Side-chain changes in a minibinder against a bacterial L,D-TPase catalytic domain-containing protein

Target sequence: MIATVTLHRAPGHRQRGVLKAGPRVLPCALGRGGPGVLKREGDGVTPAGGPLRPLWGYWRADRGPRPTTALRMIPTRADDGWCDAPAHPAYNRPVRLPFAASHETMWRTDALYDICIVLDWNMEPGRARDRGSAIFAHLAKDGYPPTEGCIALARRDMVWLLARIDRRTQVSVSA

Starting binder, 81 residues: QEIEKFEDEVFVKLLDLLRRYMEARRAGDKEEMERVMREYKELVKNPKAKEQLKLWIEALKAFYGDDPNFQAFAKEAKKLH

Backbone model:
């Protein structure tokens, strides 16, 4: 298992990254705000400065096989959501839909969350209001357009990476 | 542990050299371009670093495509392999 994965800005790009994982370098998309140590909800920043840990993942079992991984994987349900309302008690936590406060669905119509890894940004030991939510590693669109803060990988690279990480793996994001 | 640290340090240096080269080329700063390539040449003196640098530059082509500043760096680096 890979102990540390390092993520860097691609030279000359603010919103694209290079993720070094063992012997491989993987292209990825970053948030539209780039990597940064100061993050707030909705600012498009990919959090840097401290290591992130993968906690668990989702996969669309209706669209493909369970990824081979030591990480806990949950089949996505149509009523899976994620609360991003900074003042809500469920801020930055999974919720069931319908949900009255601000949230996103994990059951997307596009392919972006076909494989979706929850990273531990602003989750443990607790969450600070407005420090950001829903920081995932998920699939990229062609051309690696920027995300709202998540790390986006091509499907082939995500499958390769998942086979080589667990909950003890640290994702180190350079600012 | 020591192998991973070495590879990480070489990779960070490659990214620094690439950034500096592309910025210098856009600015027409030939002196800095030459300085970068002298630093790259020192880096490739280690045979383990040399092989990894070759592979990483190939992987980085997927990021940069036909960017002429990246292509210029890759061409100069290739001469040292």
């Amino acid at each position: 298992m890979i102990a540390t994965v390092t993520l860097h800005r691609a030279p000359g790009h603010r919103q694209r990254g290079v993720l070094k994982a063992g012997p491989r370098v993987l292209p990825c998309a970053l948030g539209r705000g780039g990597p940064g140590v100061l993050k707030r909800e909705g600012d498009g920043v990919t959090p840097a400065g401290g290591p992130l840990r993968p906690l668990w993942g989702y996969w669309r079992a209706d669209r493909g096989p369970r990824p081979t991984t030591a990480l806990r994987m949950i089949p996505t349900r149509a009523d899976d959501g994620w609360c991003d309302a900074p003042a809500h008690p469920a801020y930055n936590r999974p919720v069931r839909l319908p949900f009255a406060a601000s949230h996103e669905t994990m059951w997307r119509t596009d392919a972006l969350y076909d494989i979706c890894i929850v990273l531990d940004w602003n989750m443990e030991p607790g969450r600070a209001r407005d420090r950001g939510s829903a920081i995932f590693a998920h699939l990229a669109k062609d051309g690696y357009p920027p995300t709202e803060g998540c790390i986006a990988l091509a499907r082939r690279d995500m499958v390769w990476l998942l086979a080589r990480i667990d909950r003890r793996t640290q994702v180190s994001v350079s600012a | 542990q020591e192998i991973e640290k070495f590879e990480d340090e070489v990779f960070v240096k490659l990214l620094d050299l690439l950034r500096r080269y592309m910025e210098a080329r856009r600015a027409g700063d030939k002196e800095e371009m030459e300085r970068v390539m002298r630093e790259y040449k020192e880096l490739v003196k280690n045979p383990k670093a040399k092989e990894q640098l070759k592979l990483w530059i190939e992987a980085l082509k997927a990021f940069y495509g036909d960017d002429p500043n990246f292509q210029a760096f890759a061409k100069e680096a290739k001469k040292l392999h």

The site on this L,D-TPase domain protein is a patch of strands and adjoining loops, covered by binder helices 1 and 3. From helix 1, D8 forms a salt bridge with target K20, F11 lies against target H8, V18, K20 and V25, and L15, L18, R19 and M22 gather around target P11. From helix 3, W56 meets target K20 and V25, F63 meets target V18 and P27, and Y64 rests on target P11 and H13. All structures and binding effects here are computed, and none comes from experiment. Each round alters the incumbent, the best design up to that point, and is judged against it.

Round 1. E51K is predicted to be harmless, with no gain either. Neither side chain at this helix 3 position holds a steady contact with the target, which probably explains why reversing the charge matters so little. The starting design remains the incumbent.

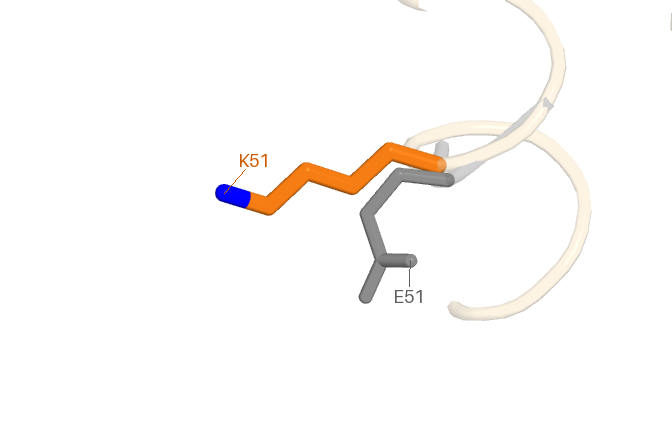
E51K, with the old side chain gray and the new one orange; target residues, blue in the close-ups, are too distant to appear here. Only one of the repeated predictions is pictured each time, with dashes for its possible hydrogen bonds; the discussion ignores those that don't recur across predictions.

Round 2. L60Y comes out far behind in the prediction and is dropped. Binder L60, on helix 3, only grazes target V18, and the model cannot place the tyrosine variant with confidence. A larger, more polar ring may not fit here, but there are no reliable contacts to confirm that.

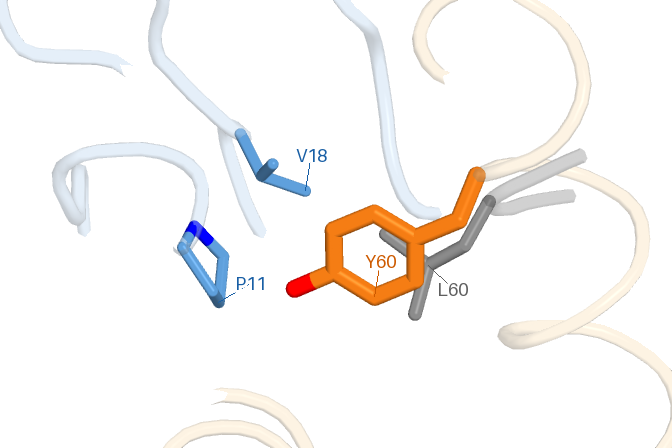
L60Y beside target P11 and V18.

Round 3. L15M is computed to be unfavorable. The leucine spans target H8, P11 and V18, whereas methionine keeps only P11. New contacts from binder E7 to target K20 and binder F63 to target Y144 do not make up the difference. Leucine's forked end seems better shaped to bridge the strands and the loop, and it stays.

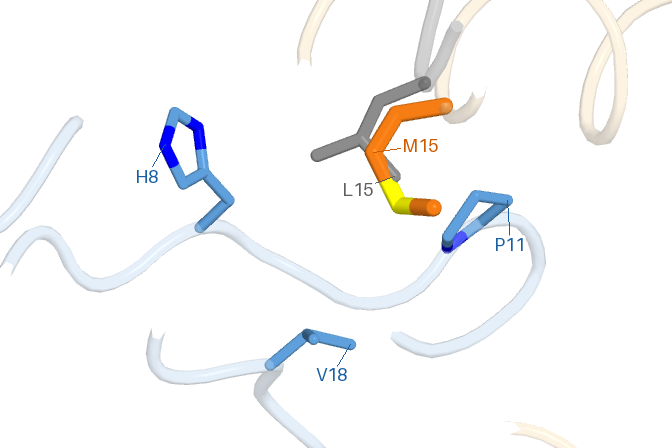
L15M with target H8, P11 and V18.

Round 4. F11L gives a large predicted gain and becomes the incumbent. Leucine keeps target K20 and V25 but gives up the ring's contacts with H8 and V18. Binder D8 now hydrogen-bonds to target H8, binder E7 takes over the salt bridge with K20, and binder A62 reaches target P27, while binder L18 and M22 leave target P11. The smaller hydrophobic side chain may let the helices settle better against the strands, even though it touches less itself.

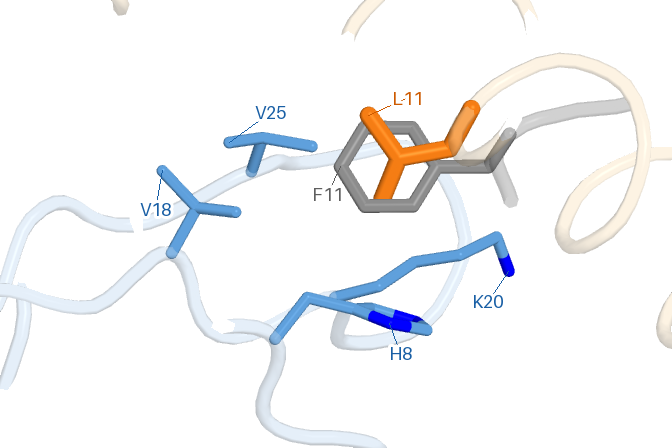
F11L among target H8, V18, K20 and V25.

Round 5. L11W+F63W is much less likely to bind, by the model, and is discarded. Binder W11 adds target V18 to K20 and V25. In the incumbent, binder F63 touches target A10, R16, P27, C28 and Y144; W63 loses A10 and hydrogen-bonds to the backbone of target G17. Excess bulk at position 11 would agree with round 4, but either tryptophan could be responsible.

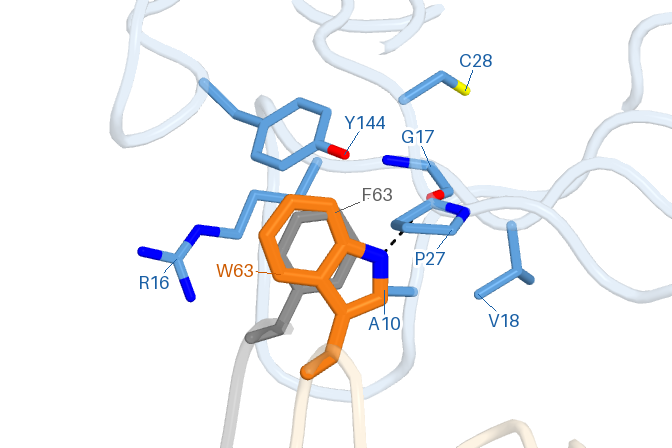
F63W with target A10, R16, G17, P27, C28 and Y144.

Round 6. F63K brings a large predicted loss. Lysine still lies along target P27 and Y144 but lets go of A10, R16 and C28. A flexible, charged chain probably covers this patch poorly, and its charge may be unwelcome near target R16. The incumbent keeps F63.

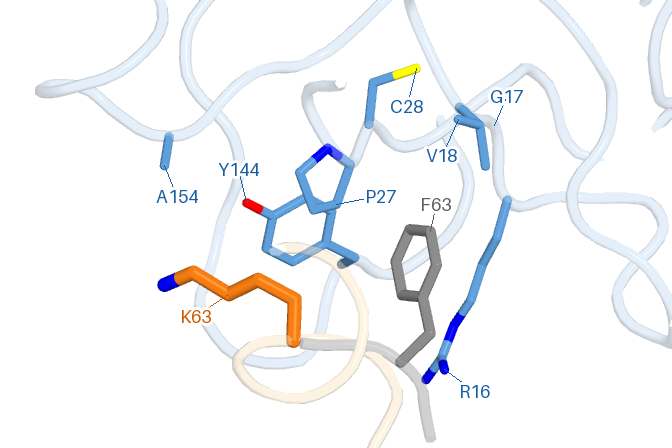
F63K near target R16, P27, C28 and Y144.

Round 7. A59V+Y64Q is computed to be strongly unfavorable, and neither change is kept. Binder V59 presses against target V25 and P27, which alanine only brushes. Binder Q64 retains the tyrosine's contact with target H13 and its hydrogen bond to the target P11 backbone, but no longer packs against that proline. The cost could lie in losing the ring, in crowding at position 59, or in both.

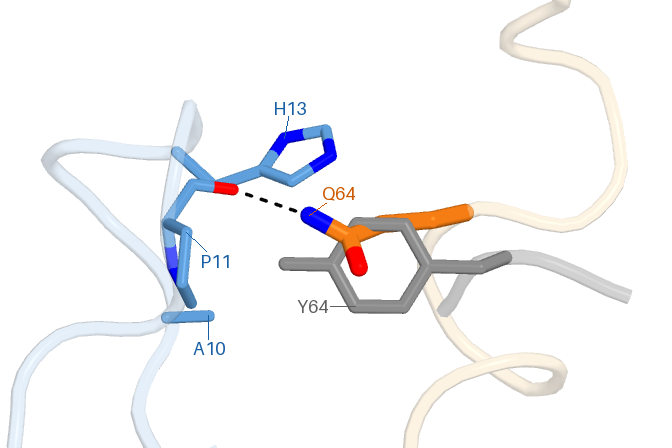
Y64Q beside target A10, P11 and H13.

Round 8. F63V comes out about level in the prediction, so the incumbent stands. Valine keeps target R16 and P27 and adds a backbone hydrogen bond with R16, while losing A10, C28 and Y144. Set beside lysine, this suggests that nonpolar character matters more here than reach. The contacts from binder D8 to target H8 and binder Q52 to target P23 also disappear, as in rounds 5 to 7, so their absence alone is unlikely to explain those losses.

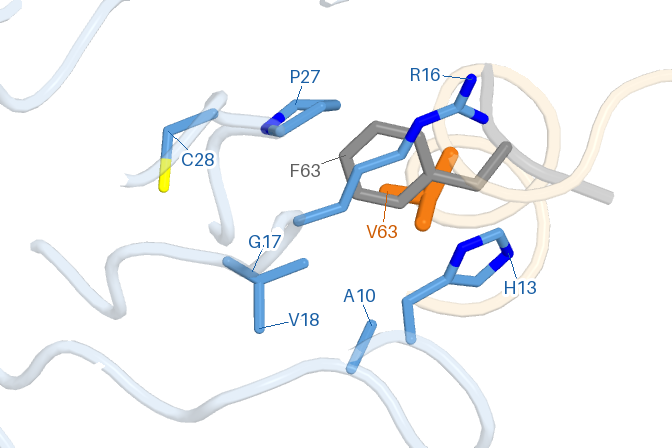
F63V with target A10, R16, P27 and C28.

Round 9. L15I+Q52W is predicted to be very harmful and is set aside. Like methionine, binder I15 holds target P11 but loses H8 and V18. On helix 3, Q52 touches target P23, whereas W52 lies on target K20, which binder W56 no longer contacts. The thinner packing at position 15 echoes round 3, though its effect cannot be separated from that of the tryptophan.

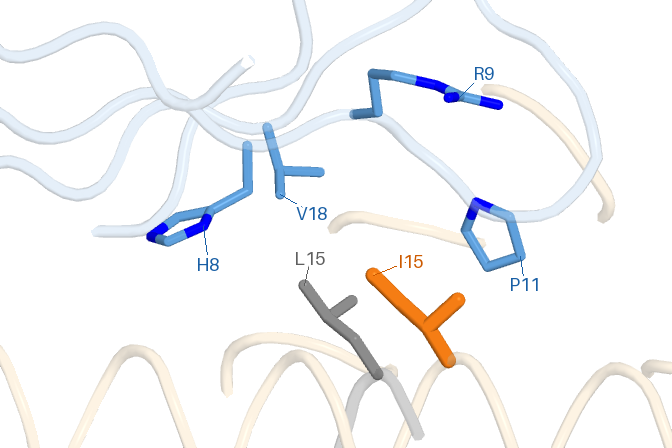
L15I next to target H8, R9, P11 and V18.

Round 10. R19Y is computed to be roughly neutral. Both side chains rest on target P11, and tyrosine also reaches target G12. The added loop contact brings no evident benefit, suggesting some tolerance at this helix 1 position. R19 is retained.

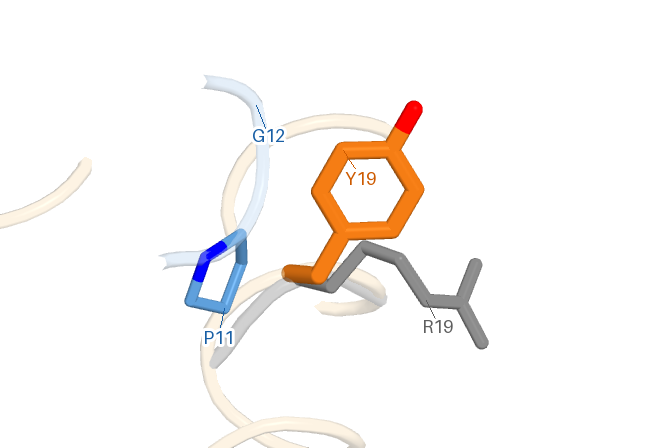
R19Y beside target P11 and G12.

Round 11. F63D falls far behind the incumbent in the prediction. The variant has no dependable modelled placement, so there is nothing to compare with phenylalanine's contacts around target R16 and P27. A short carboxylate is costly to remove from water and probably suits this patch poorly, despite the nearby arginine.

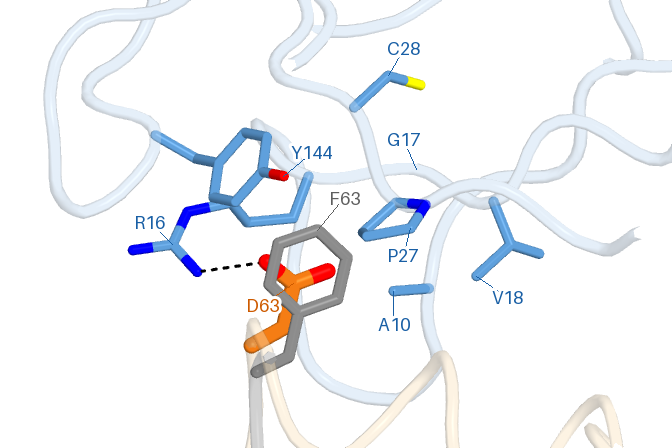
F63D with target A10, R16, P27, C28 and Y144.

Round 12. F63R makes the design much less likely to bind, by the model, and is dropped. Arginine forms a salt bridge with target D157 and keeps P27 and Y144, but loses A10, R16 and C28, just as lysine does. Charges of both signs now fare badly here, and an ion pair apparently cannot replace the nonpolar packing.

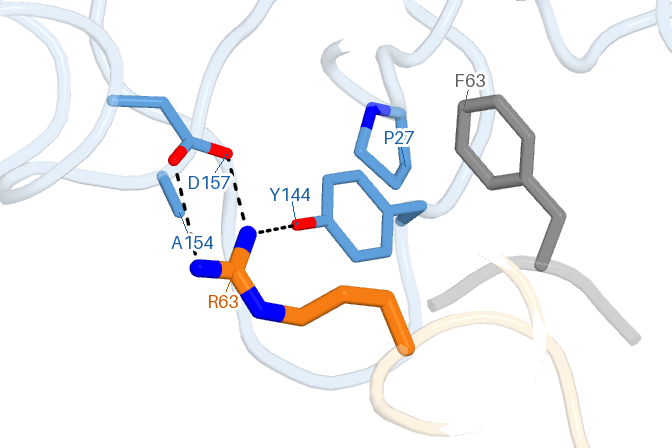
F63R, with the old binder laid onto the new pose, near target P27, Y144, A154 and D157.

Round 13. E4D+L11E produces a large predicted loss, leaving the incumbent in place. Binder E4 only skims target A3 and K20, and the shorter D4 has no lasting contact. Binder E11 keeps target K20 and gains packing and a hydrogen bond with target H8, but loses V25. Putting a charge into a hydrophobic contact is a plausible cause, although neither change is tested alone.

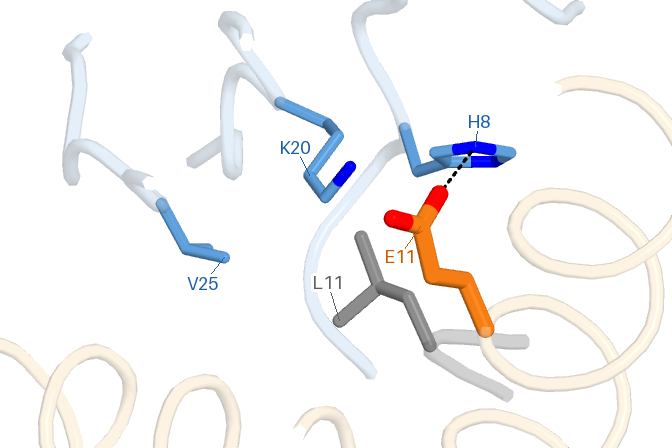
L11E among target H8, K20 and V25.

Round 14. Q52L is predicted to be helpful and joins F11L in the incumbent. Leucine touches target P23 as glutamine does, but its hydrocarbon end is probably a better match for the proline ring. Binder W56 now also reaches P23, binder E7 meets target G22, and binder E4 hydrogen-bonds to the backbone of target A3.

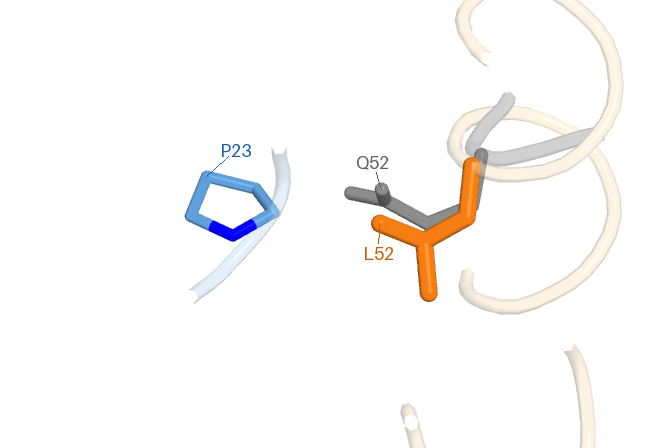
Q52L beside target P23.

Round 15. D8Q+W56D comes out ahead in the prediction, and both changes are carried forward. Beforehand, binder D8 hydrogen-bonds to target T6 and pairs with target K20; Q8 instead lies against T6 and hydrogen-bonds to the backbone of target T4. Binder D56 gives up tryptophan's packing and backbone hydrogen bond at target P23, keeps V25, and forms a salt bridge with K20. Binder E7 leaves K20 and meets P23, while binder E4 gains target I2 and binder A59 gains V25. The lysine's acidic partner is thus now on helix 3 instead of helix 1. The two changes may be complementary, and neither can be credited alone.

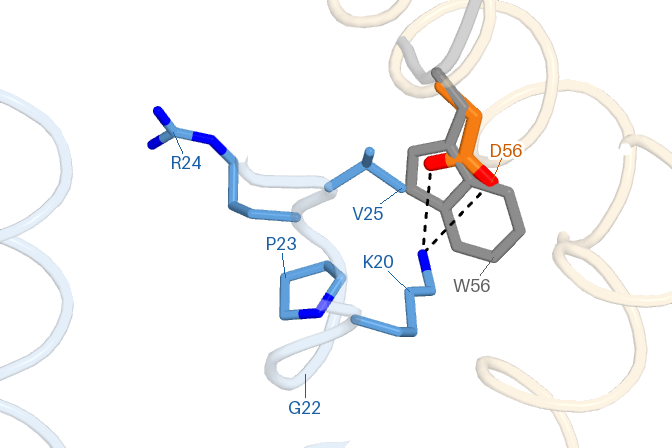
W56D with target K20, P23 and V25.

The best design overall is D8Q+F11L+Q52L+W56D. It comes out far ahead of the start in the prediction, and its interface is modelled with confidence.

Final binder: QEIEKFEQEVLVKLLDLLRRYMEARRAGDKEEMERVMREYKELVKNPKAKELLKLDIEALKAFYGDDPNFQAFAKEAKKLH

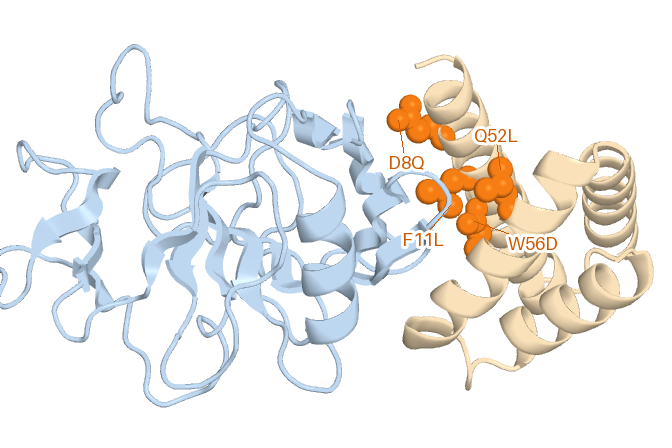
The whole final complex, with the target pale blue, the binder pale orange and the side chains that differ from the start as orange spheres.

Against this target, the predictions favor well-fitted hydrophobic side chains over sheer bulk. Leucine is the preferred residue among those tried at three binder positions: 11, against target K20 and V25; 15, across target H8, P11 and V18; and 52, on target P23. Binder position 63 calls for a nonpolar group against target R16 and P27, with phenylalanine and valine about equal. The best design also keeps a small A59 by target V25, and Y64 on the target loop at P11 and H13, though these two are only tested together.

Around that core, the predictions favor an acidic partner for target K20, supplied by binder D56 in combination with Q8, with binder E4 and Q8 hydrogen-bonding to the target backbone at A3 and T4. Binder positions 19 and 51 tolerate the one replacement each receives. The things to avoid in the binder are charge at 63, tyrosine at 60 and methionine at 15. An aromatic ring at 11 is also disfavored, as is, less certainly, an acid there. An extra hydrogen bond or salt bridge is not by itself a sign of better predicted binding.